Substitutions in an antibody Fv directed at a Chitinophaga SdpI/YhfL family protein

Target sequence: MKEIIQSTYFNASLLAGIVFLTMGFFIRRFPPKSKNTWYGYRSTLSTKNTAMWYAANNHAAYISRRLGTLLIIFGIGCAIFFTRQTEVFFYCTITPVIMSVLYMAGYTEWRLSQEFDEEGNRMEE

Starting Fv: VH: QVQLVQSGAEVKKPGASVKVSCKAFGYTFTSYTIHWVRQAPGQGLEWVGWISPKSGRTNYAQKFQGRVTMTRDTSISTAYMELSRLRSDDTAVYYCARNEYENGTFDIWGQGTMVTVSS VL: DIQMTQSPSSVSASVGDRVTIACRASESIYDLLNWYQQRPGKAPQLLIYAADNLESGVPSRFSGSGSGTDFTLTINSLQPEDFATYYCQQHDGKSATFGGGTKLEIK

Structure prediction before any mutation:
Amino acid sequence: MKEIIQSTYFNASLLAGIVFLTMGFFIRRFPPKSKNTWYGYRSTLSTKNTAMWYAANNHAAYISRRLGTLLIIFGIGCAIFFTRQTEVFFYCTITPVIMSVLYMAGYTEWRLSQEFDEEGNRMEE
Amino acid sequence: QVQLVQSGAEVKKPGASVKVSCKAFGYTFTSYTIHWVRQAPGQGLEWVGWISPKSGRTNYAQKFQGRVTMTRDTSISTAYMELSRLRSDDTAVYYCARNEYENGTFDIWGQGTMVTVSS
Amino acid sequence: DIQMTQSPSSVSASVGDRVTIACRASESIYDLLNWYQQRPGKAPQLLIYAADNLESGVPSRFSGSGSGTDFTLTINSLQPEDFATYYCQQHDGKSATFGGGTKLEIK
Repeated sequence: MKEIIQSTYFNASLLAGIVFLTMGFFIRRFPPKSKNTWYGYRSTLSTKNTAMWYAANNHAAYISRRLGTLLIIFGIGCAIFFTRQTEVFFYCTITPVIMSVLYMAGYTEWRLSQEFDEEGNRMEE
Repeated sequence: QVQLVQSGAEVKKPGASVKVSCKAFGYTFTSYTIHWVRQAPGQGLEWVGWISPKSGRTNYAQKFQGRVTMTRDTSISTAYMELSRLRSDDTAVYYCARNEYENGTFDIWGQGTMVTVSS
Repeated sequence: DIQMTQSPSSVSASVGDRVTIACRASESIYDLLNWYQQRPGKAPQLLIYAADNLESGVPSRFSGSGSGTDFTLTINSLQPEDFATYYCQQHDGKSATFGGGTKLEIK
């Protein structure tokens, strides 16, 4: 237990990467059926109607899996490169997690804005 | 009293055009998309297209592309569907319906407008 | 272009019977399927939305099920007012495709 926590493999990027990847696969396999389900990507756009809800969660699941994979690779790289858990180590491993959360939200919202108009109707092509 | 009231029955000859109106009452006209659905006598429902009253954007079924034009006048809360180059197989009851956007349901329907195309 | 196939095209049944109507989509539409009832000479009326949710005021003898491509509407214990034509309708936010309809007739 203590040896795992003190290892450089115990870092924010690796842990968050596993979570993102697992969550992405879970949502892909078990798409939330309505905004009243306890899980799923939630925003003003994604909860606007049922078509947008399904689209948002598909996009979020997709990008979550890709970001999760990248975070795992980066976290392993940090675990090998750093010899101990310094302040620089913590900042280097948490910053990509924060940026990944923002990117996931931005990507999902951008895809929704390309596919749907402000009234929730799907755009042609 | 949420309702859609359509214009009266029309009789047209082949090659002519028809314009059916659909006036909205009891709700904010620009908040809901208006869909047009037709039904030939003894046949099923056929989707024609929709118009957004807010933006004026339209989407038409491929079968009607090039023959149908949907417009609206937000000042009198009225949507219009114009079908040109009429054929005898365009004889049908034409409905307008309000699209409830959350679930994509047609919750309010007009009474229907019979359009008869005959020589 | 999503195609909706509805079966059977007509059903003869008696008051009190259980009737099941099927609807199949040409590709997955999740649960984005609605059911409408149309009585002769009237505009269609919504029965069920999102595959299995009853619209307000619809009797509990109506139920819907299914997801993906295969959907069913079930009427438990038919009443005289249930003899009408039933349509499934998919919505994808872009278009609205109806099934061919199922006419429910009194036996």

The site on this SdpI/YhfL family protein comprises helical residues T47, K48, T50, A51, Y54, A55 and N58, and loop residues P31, K33, K35, N49 and F116 to E124. Numbering is sequential along each chain, and antibody residues are labelled heavy or light. All structures and changes in binding are computed predictions, not measurements. Each mutant is compared with its parent, the best design so far, beginning with the starting Fv, which cannot be placed reliably on the target.

The first mutant carries N to Y at heavy position 103 and K to Y at light position 94, and is predicted to be a weaker binder than its parent. Neither design has a dependable pose, so contacts cannot explain the difference. Both substitutions are dropped.

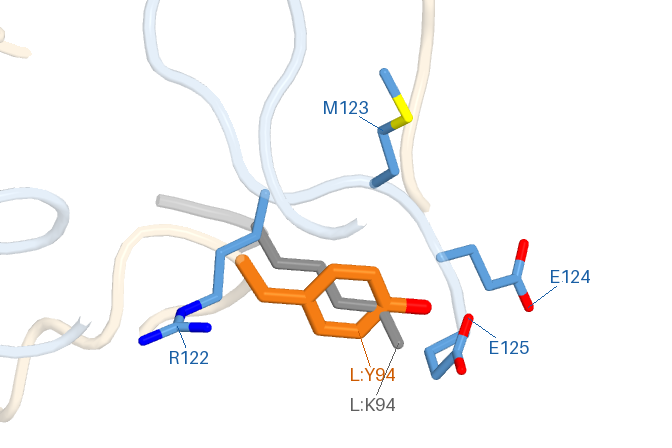
K to Y at light position 94, with the old side chain in gray, the new one in orange and target R122, M123, E124 and E125 in blue. In every panel, a dashed line is a polar contact in that particular model; the description keeps to bonds found in a majority of the models.

With Y to P at heavy position 101 and E to Y at heavy position 102, the Fv seems in the model to bind more strongly. It now adopts a defined pose. In CDR-H3, heavy Y102 lies against target K35, K48, N49 and T50, and its backbone hydrogen-bonds to T50, while heavy P101 only grazes target N49. The ring may supply packing surface while proline stiffens the loop, but their contributions are not separated here. This mutant becomes the parent.

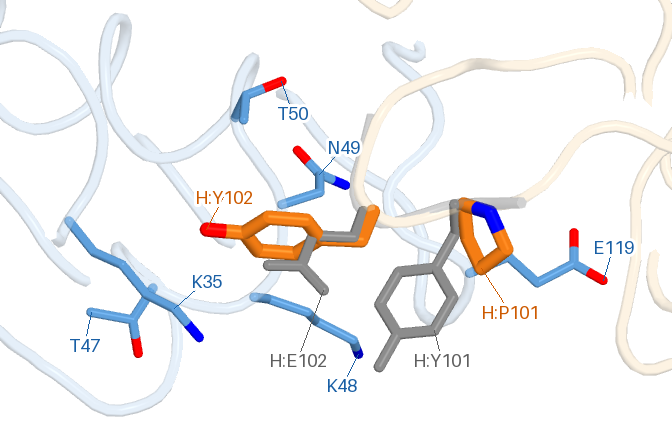
Y to P at heavy position 101 and E to Y at heavy position 102, with target K35, K48, N49, T50 and E119.

As for S to T at heavy position 31 with L to K at light position 32, predicted binding ends up far worse, and the pose becomes uncertain. Heavy S31 has no lasting contact in the parent, whereas light L32 rests on target T50 and Y54. A charge in that packed spot is the likelier cause, though neither change is tested alone. The parent is kept.

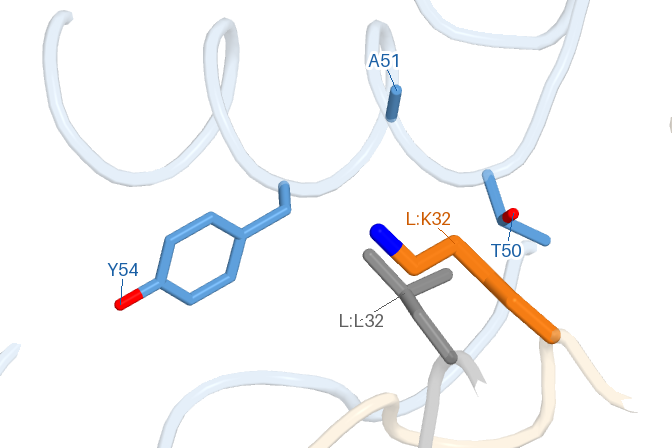
L to K at light position 32, with target T50, A51 and Y54.

A mutant with T to N at heavy position 33 and Y to E at heavy position 102 is computed to be neither stronger nor weaker. Heavy E102 keeps the backbone bonds to target T50 and trades the ring's packing for a salt bridge with target K35. Heavy N33 hydrogen-bonds to target N121, which the threonine only brushes. These polar gains may offset the lost packing. The parent is unchanged.

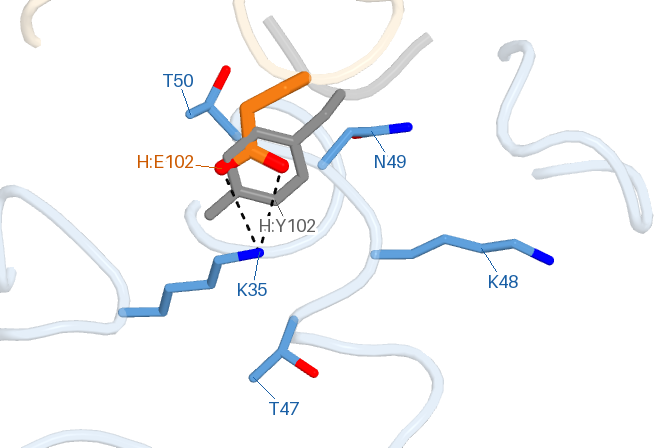
Y to E at heavy position 102, with target K35, T47, K48, N49 and T50.

It appears from the prediction that G to Y at heavy position 104 strengthens binding. The glycine has no stable contact, but the tyrosine packs against target N49 and A51 and hydrogen-bonds to N49 and the backbone of target G120. Its ring and hydroxyl plausibly suit a spot where two stretches of the target meet. Heavy P101 also gains a backbone hydrogen bond to target N49, and light L32 reaches target A51. The substitution is carried forward.

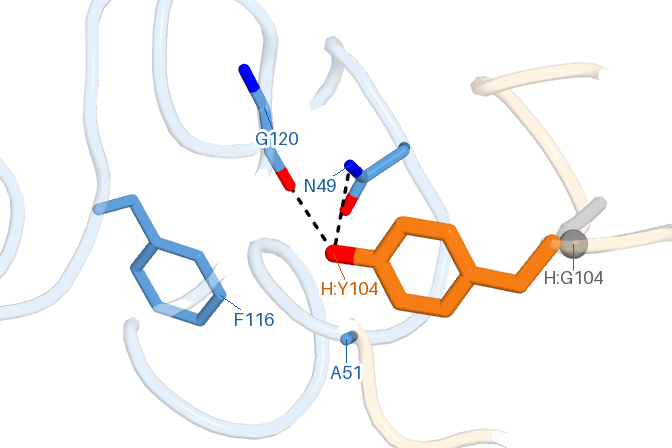
G to Y at heavy position 104, with target N49, A51, F116 and G120.

With Y to D at heavy position 102, the Fv is expected to bind worse. The backbone still bonds to target T50, but packing against target K35, K48, N49 and T50 disappears. Aspartate is probably too small and polar to replace the ring, even beside lysines. Tyrosine stays.

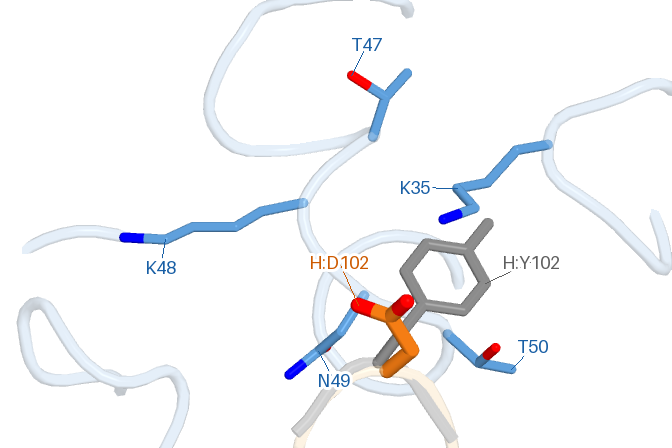
Y to D at heavy position 102, with target K35, T47, K48, N49 and T50.

The mutant combining P to Y at heavy position 101 with Y to K at light position 30 is by far the weaker binder in the model, and is set aside. Heavy Y101 keeps the backbone bond to target N49 and adds packing with target K48, E119 and G120, while light K30 still meets target Y54. Heavy T33 gains a hydrogen bond to target N121, but light L32 loses target A51 and light K94 loses target E124. These mixed changes do not explain so large a drop.

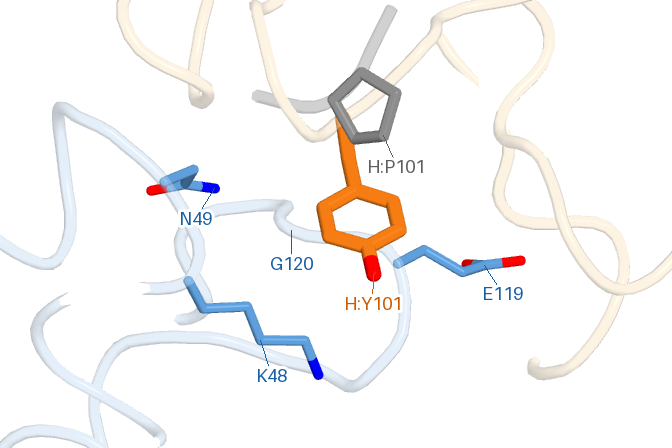
P to Y at heavy position 101, with target K48, N49, E119 and G120.

A mutant with S to D at heavy position 52 and G to R at light position 93 seems, by prediction, to bind far less strongly, and has no reliable pose. In the parent, heavy S52 hydrogen-bonds to target E119, and light G93 pairs backbone to backbone with target R122. Each substitution brings like charges together, so either or both could be responsible. Neither is retained.

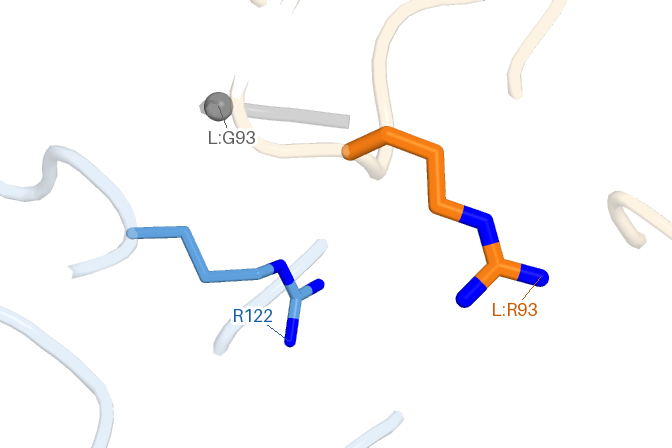
G to R at light position 93, laid onto the parent's pose, with target R122.

As for Y to E at heavy position 102, now alone and in a parent carrying heavy Y104, modelled binding is worse. The glutamate merely skims target K35, K48, N49 and T50, loses the backbone bond to T50 and forms no salt bridge. The earlier tie may therefore have depended on heavy N33 or on the different parent. Tyrosine is kept.

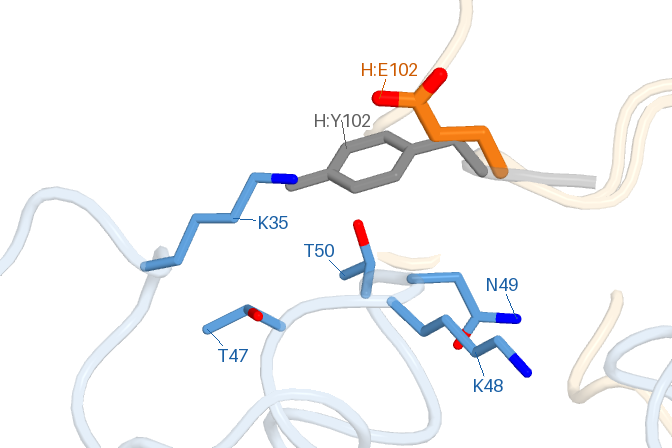
Y to E at heavy position 102, with target K35, T47, K48, N49 and T50.

Built from the same parent, the mutant with Y to Q at heavy position 102 is predicted to be the weaker binder and is discarded. Glutamine preserves the backbone bond to target T50 but not the ring's packing, although heavy Y104 gains contact with target G120. Since a neutral residue also falls short, lost packing is a likelier explanation at this position than negative charge.

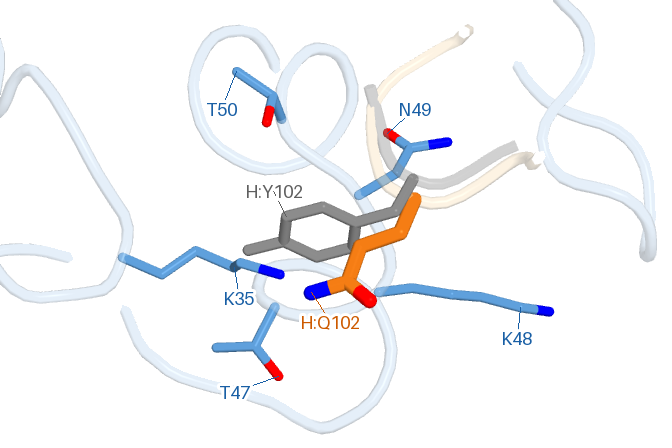
Y to Q at heavy position 102, with target K35, T47, K48, N49 and T50.

The model suggests that T to L at heavy position 33 weakens binding. Threonine lightly touches target E119 and N121, and leucine only the latter. Light Y30 gains contact with target P31, but heavy P101 loses its bond to target N49 and light L32 leaves target A51. The bulkier, nonpolar residue may shift the Fv on the site. Threonine remains.

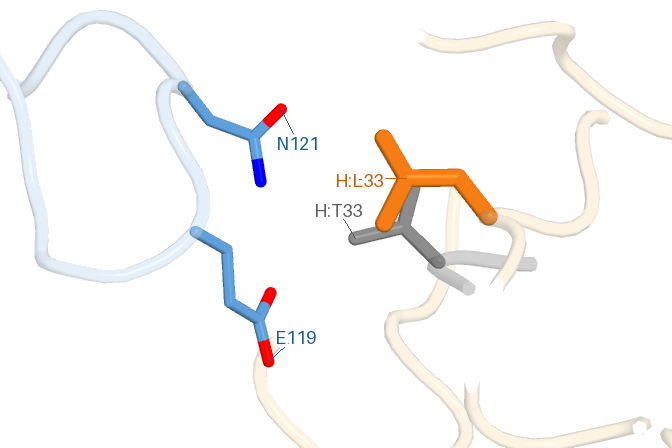
T to L at heavy position 33, with target E119 and N121.

With D to F at light position 31, the Fv is expected to bind about as well as before. Aspartate both packs against and hydrogen-bonds to target Y54. Phenylalanine keeps the packing and exchanges the bond for contact with target K33, apparently an even trade. The parent stands.

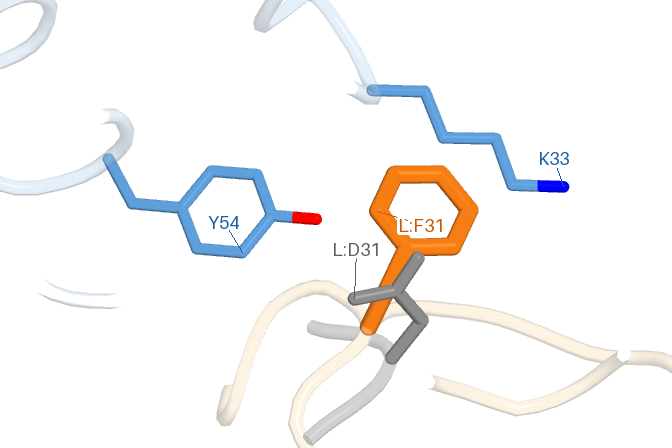
D to F at light position 31, with target K33 and Y54.

Introducing D to W at light position 92 gives a stronger predicted binder. The aspartate offers only a backbone hydrogen bond to target R122. Tryptophan retains it and spreads over target A51, Y54, A55 and R122, where the small alanines probably leave a nonpolar surface open to a broad ring. Light G93 loses its backbone bond with target R122, but heavy S55 gains a hydrogen bond to target E119 and heavy R57 a salt bridge with target E118. This mutant is the new parent.

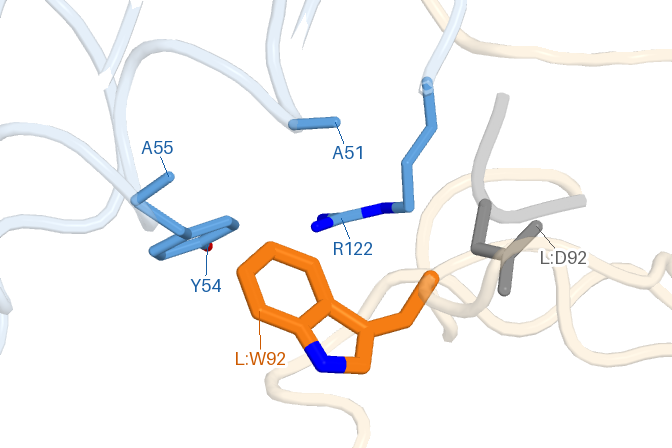
D to W at light position 92, with target A51, Y54, A55 and R122.

Together, P to H at heavy position 101 and Y to M at light position 30 appear to weaken computed binding greatly. Heavy H101 loses the backbone bond to target N49 and scarcely reaches N49 or E119. Light M30 keeps contact with target Y54 but not P31. Heavy Y102 gains packing with target T50, yet heavy N103 and light L32 lose their contacts there, and heavy S55 loses its bond to target E119. The damage cannot be assigned to either substitution, and both are dropped.

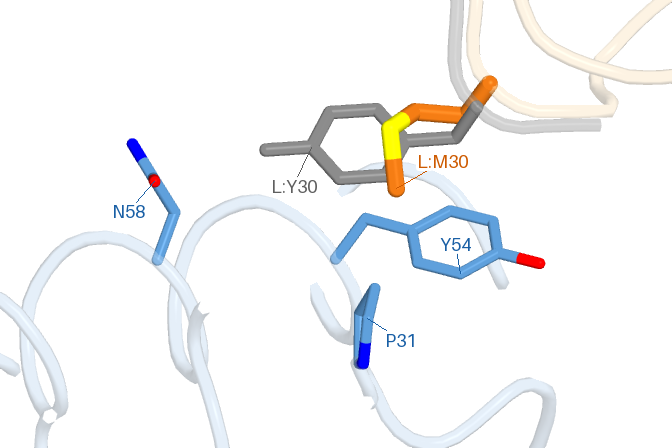
Y to M at light position 30, with target P31, Y54 and N58.

As for D to G at light position 31, predicted binding ends up about the same. Glycine gives up the hydrogen bond and nearly all contact with target Y54, while light Y30 gains a hydrogen bond to target N58. With phenylalanine also tolerated, this side chain seems to matter little. Aspartate is retained.

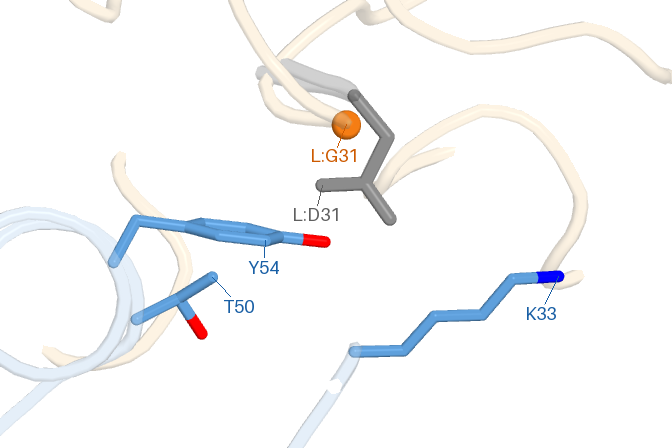
D to G at light position 31, with target K33, T50 and Y54.

A mutant with R to H at heavy position 57 and L to I at light position 32 is modelled as the weaker binder. Heavy R57 forms salt bridges with target D117 and E118, whereas the shorter, largely uncharged histidine makes no persistent contact. Light I32 still covers target T50 and A51 and adds Y54. Heavy Y102 gains packing with target T50, but heavy S55 and heavy N103 lose their hydrogen bonds. The missing salt bridges are a plausible cause, though not an isolated one. The parent is kept.

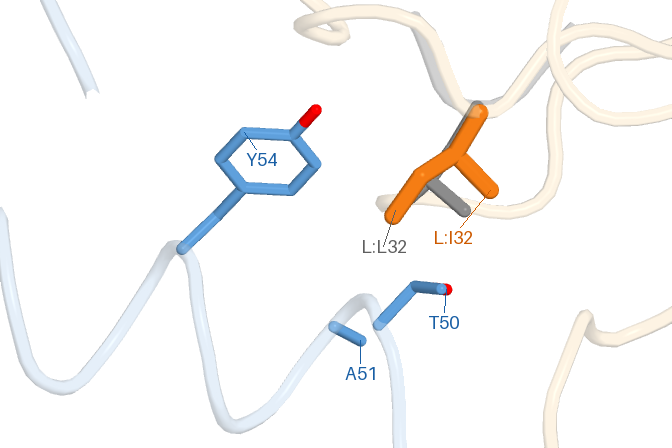
L to I at light position 32, with target T50, A51 and Y54.

The best design overall differs from the start by heavy P101, heavy Y102, heavy Y104 and light W92. It is predicted to bind far better than the starting Fv, with moderate confidence in the modelled interface.

Final Fv: VH: QVQLVQSGAEVKKPGASVKVSCKAFGYTFTSYTIHWVRQAPGQGLEWVGWISPKSGRTNYAQKFQGRVTMTRDTSISTAYMELSRLRSDDTAVYYCARNEPYNYTFDIWGQGTMVTVSS VL: DIQMTQSPSSVSASVGDRVTIACRASESIYDLLNWYQQRPGKAPQLLIYAADNLESGVPSRFSGSGSGTDFTLTINSLQPEDFATYYCQQHWGKSATFGGGTKLEIK

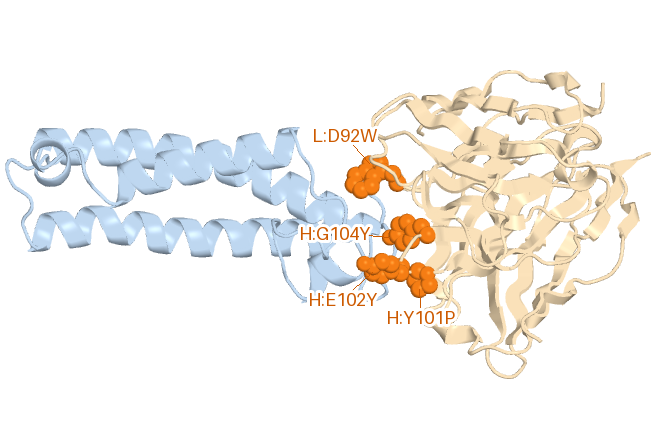
The final complex, with the target in pale blue, the Fv in pale orange and side chains that differ from the start as orange spheres.

For this target, the predictions favor large aromatic side chains at the center of the interface. Tyrosine at heavy 102 lies along target K48 and N49 with its backbone bonded to T50, tyrosine at heavy 104 links target N49 and A51 to G120, and tryptophan at light 92 covers target A51, Y54, A55 and R122. Evidence from paired substitutions, which is less direct, favors proline at heavy 101, tyrosine at light 30 and leucine at light 32. It also suggests facing the acidic target stretch from D117 to E119 with a small hydrogen-bond donor at heavy 52 and arginine at heavy 57.

Light 31 tolerates very different side chains. The predictions disfavor aspartate, glutamate or glutamine at heavy 102 and leucine at heavy 33. More tentatively, they argue against a charge at light 32 and against like charges beside target E119 or R122.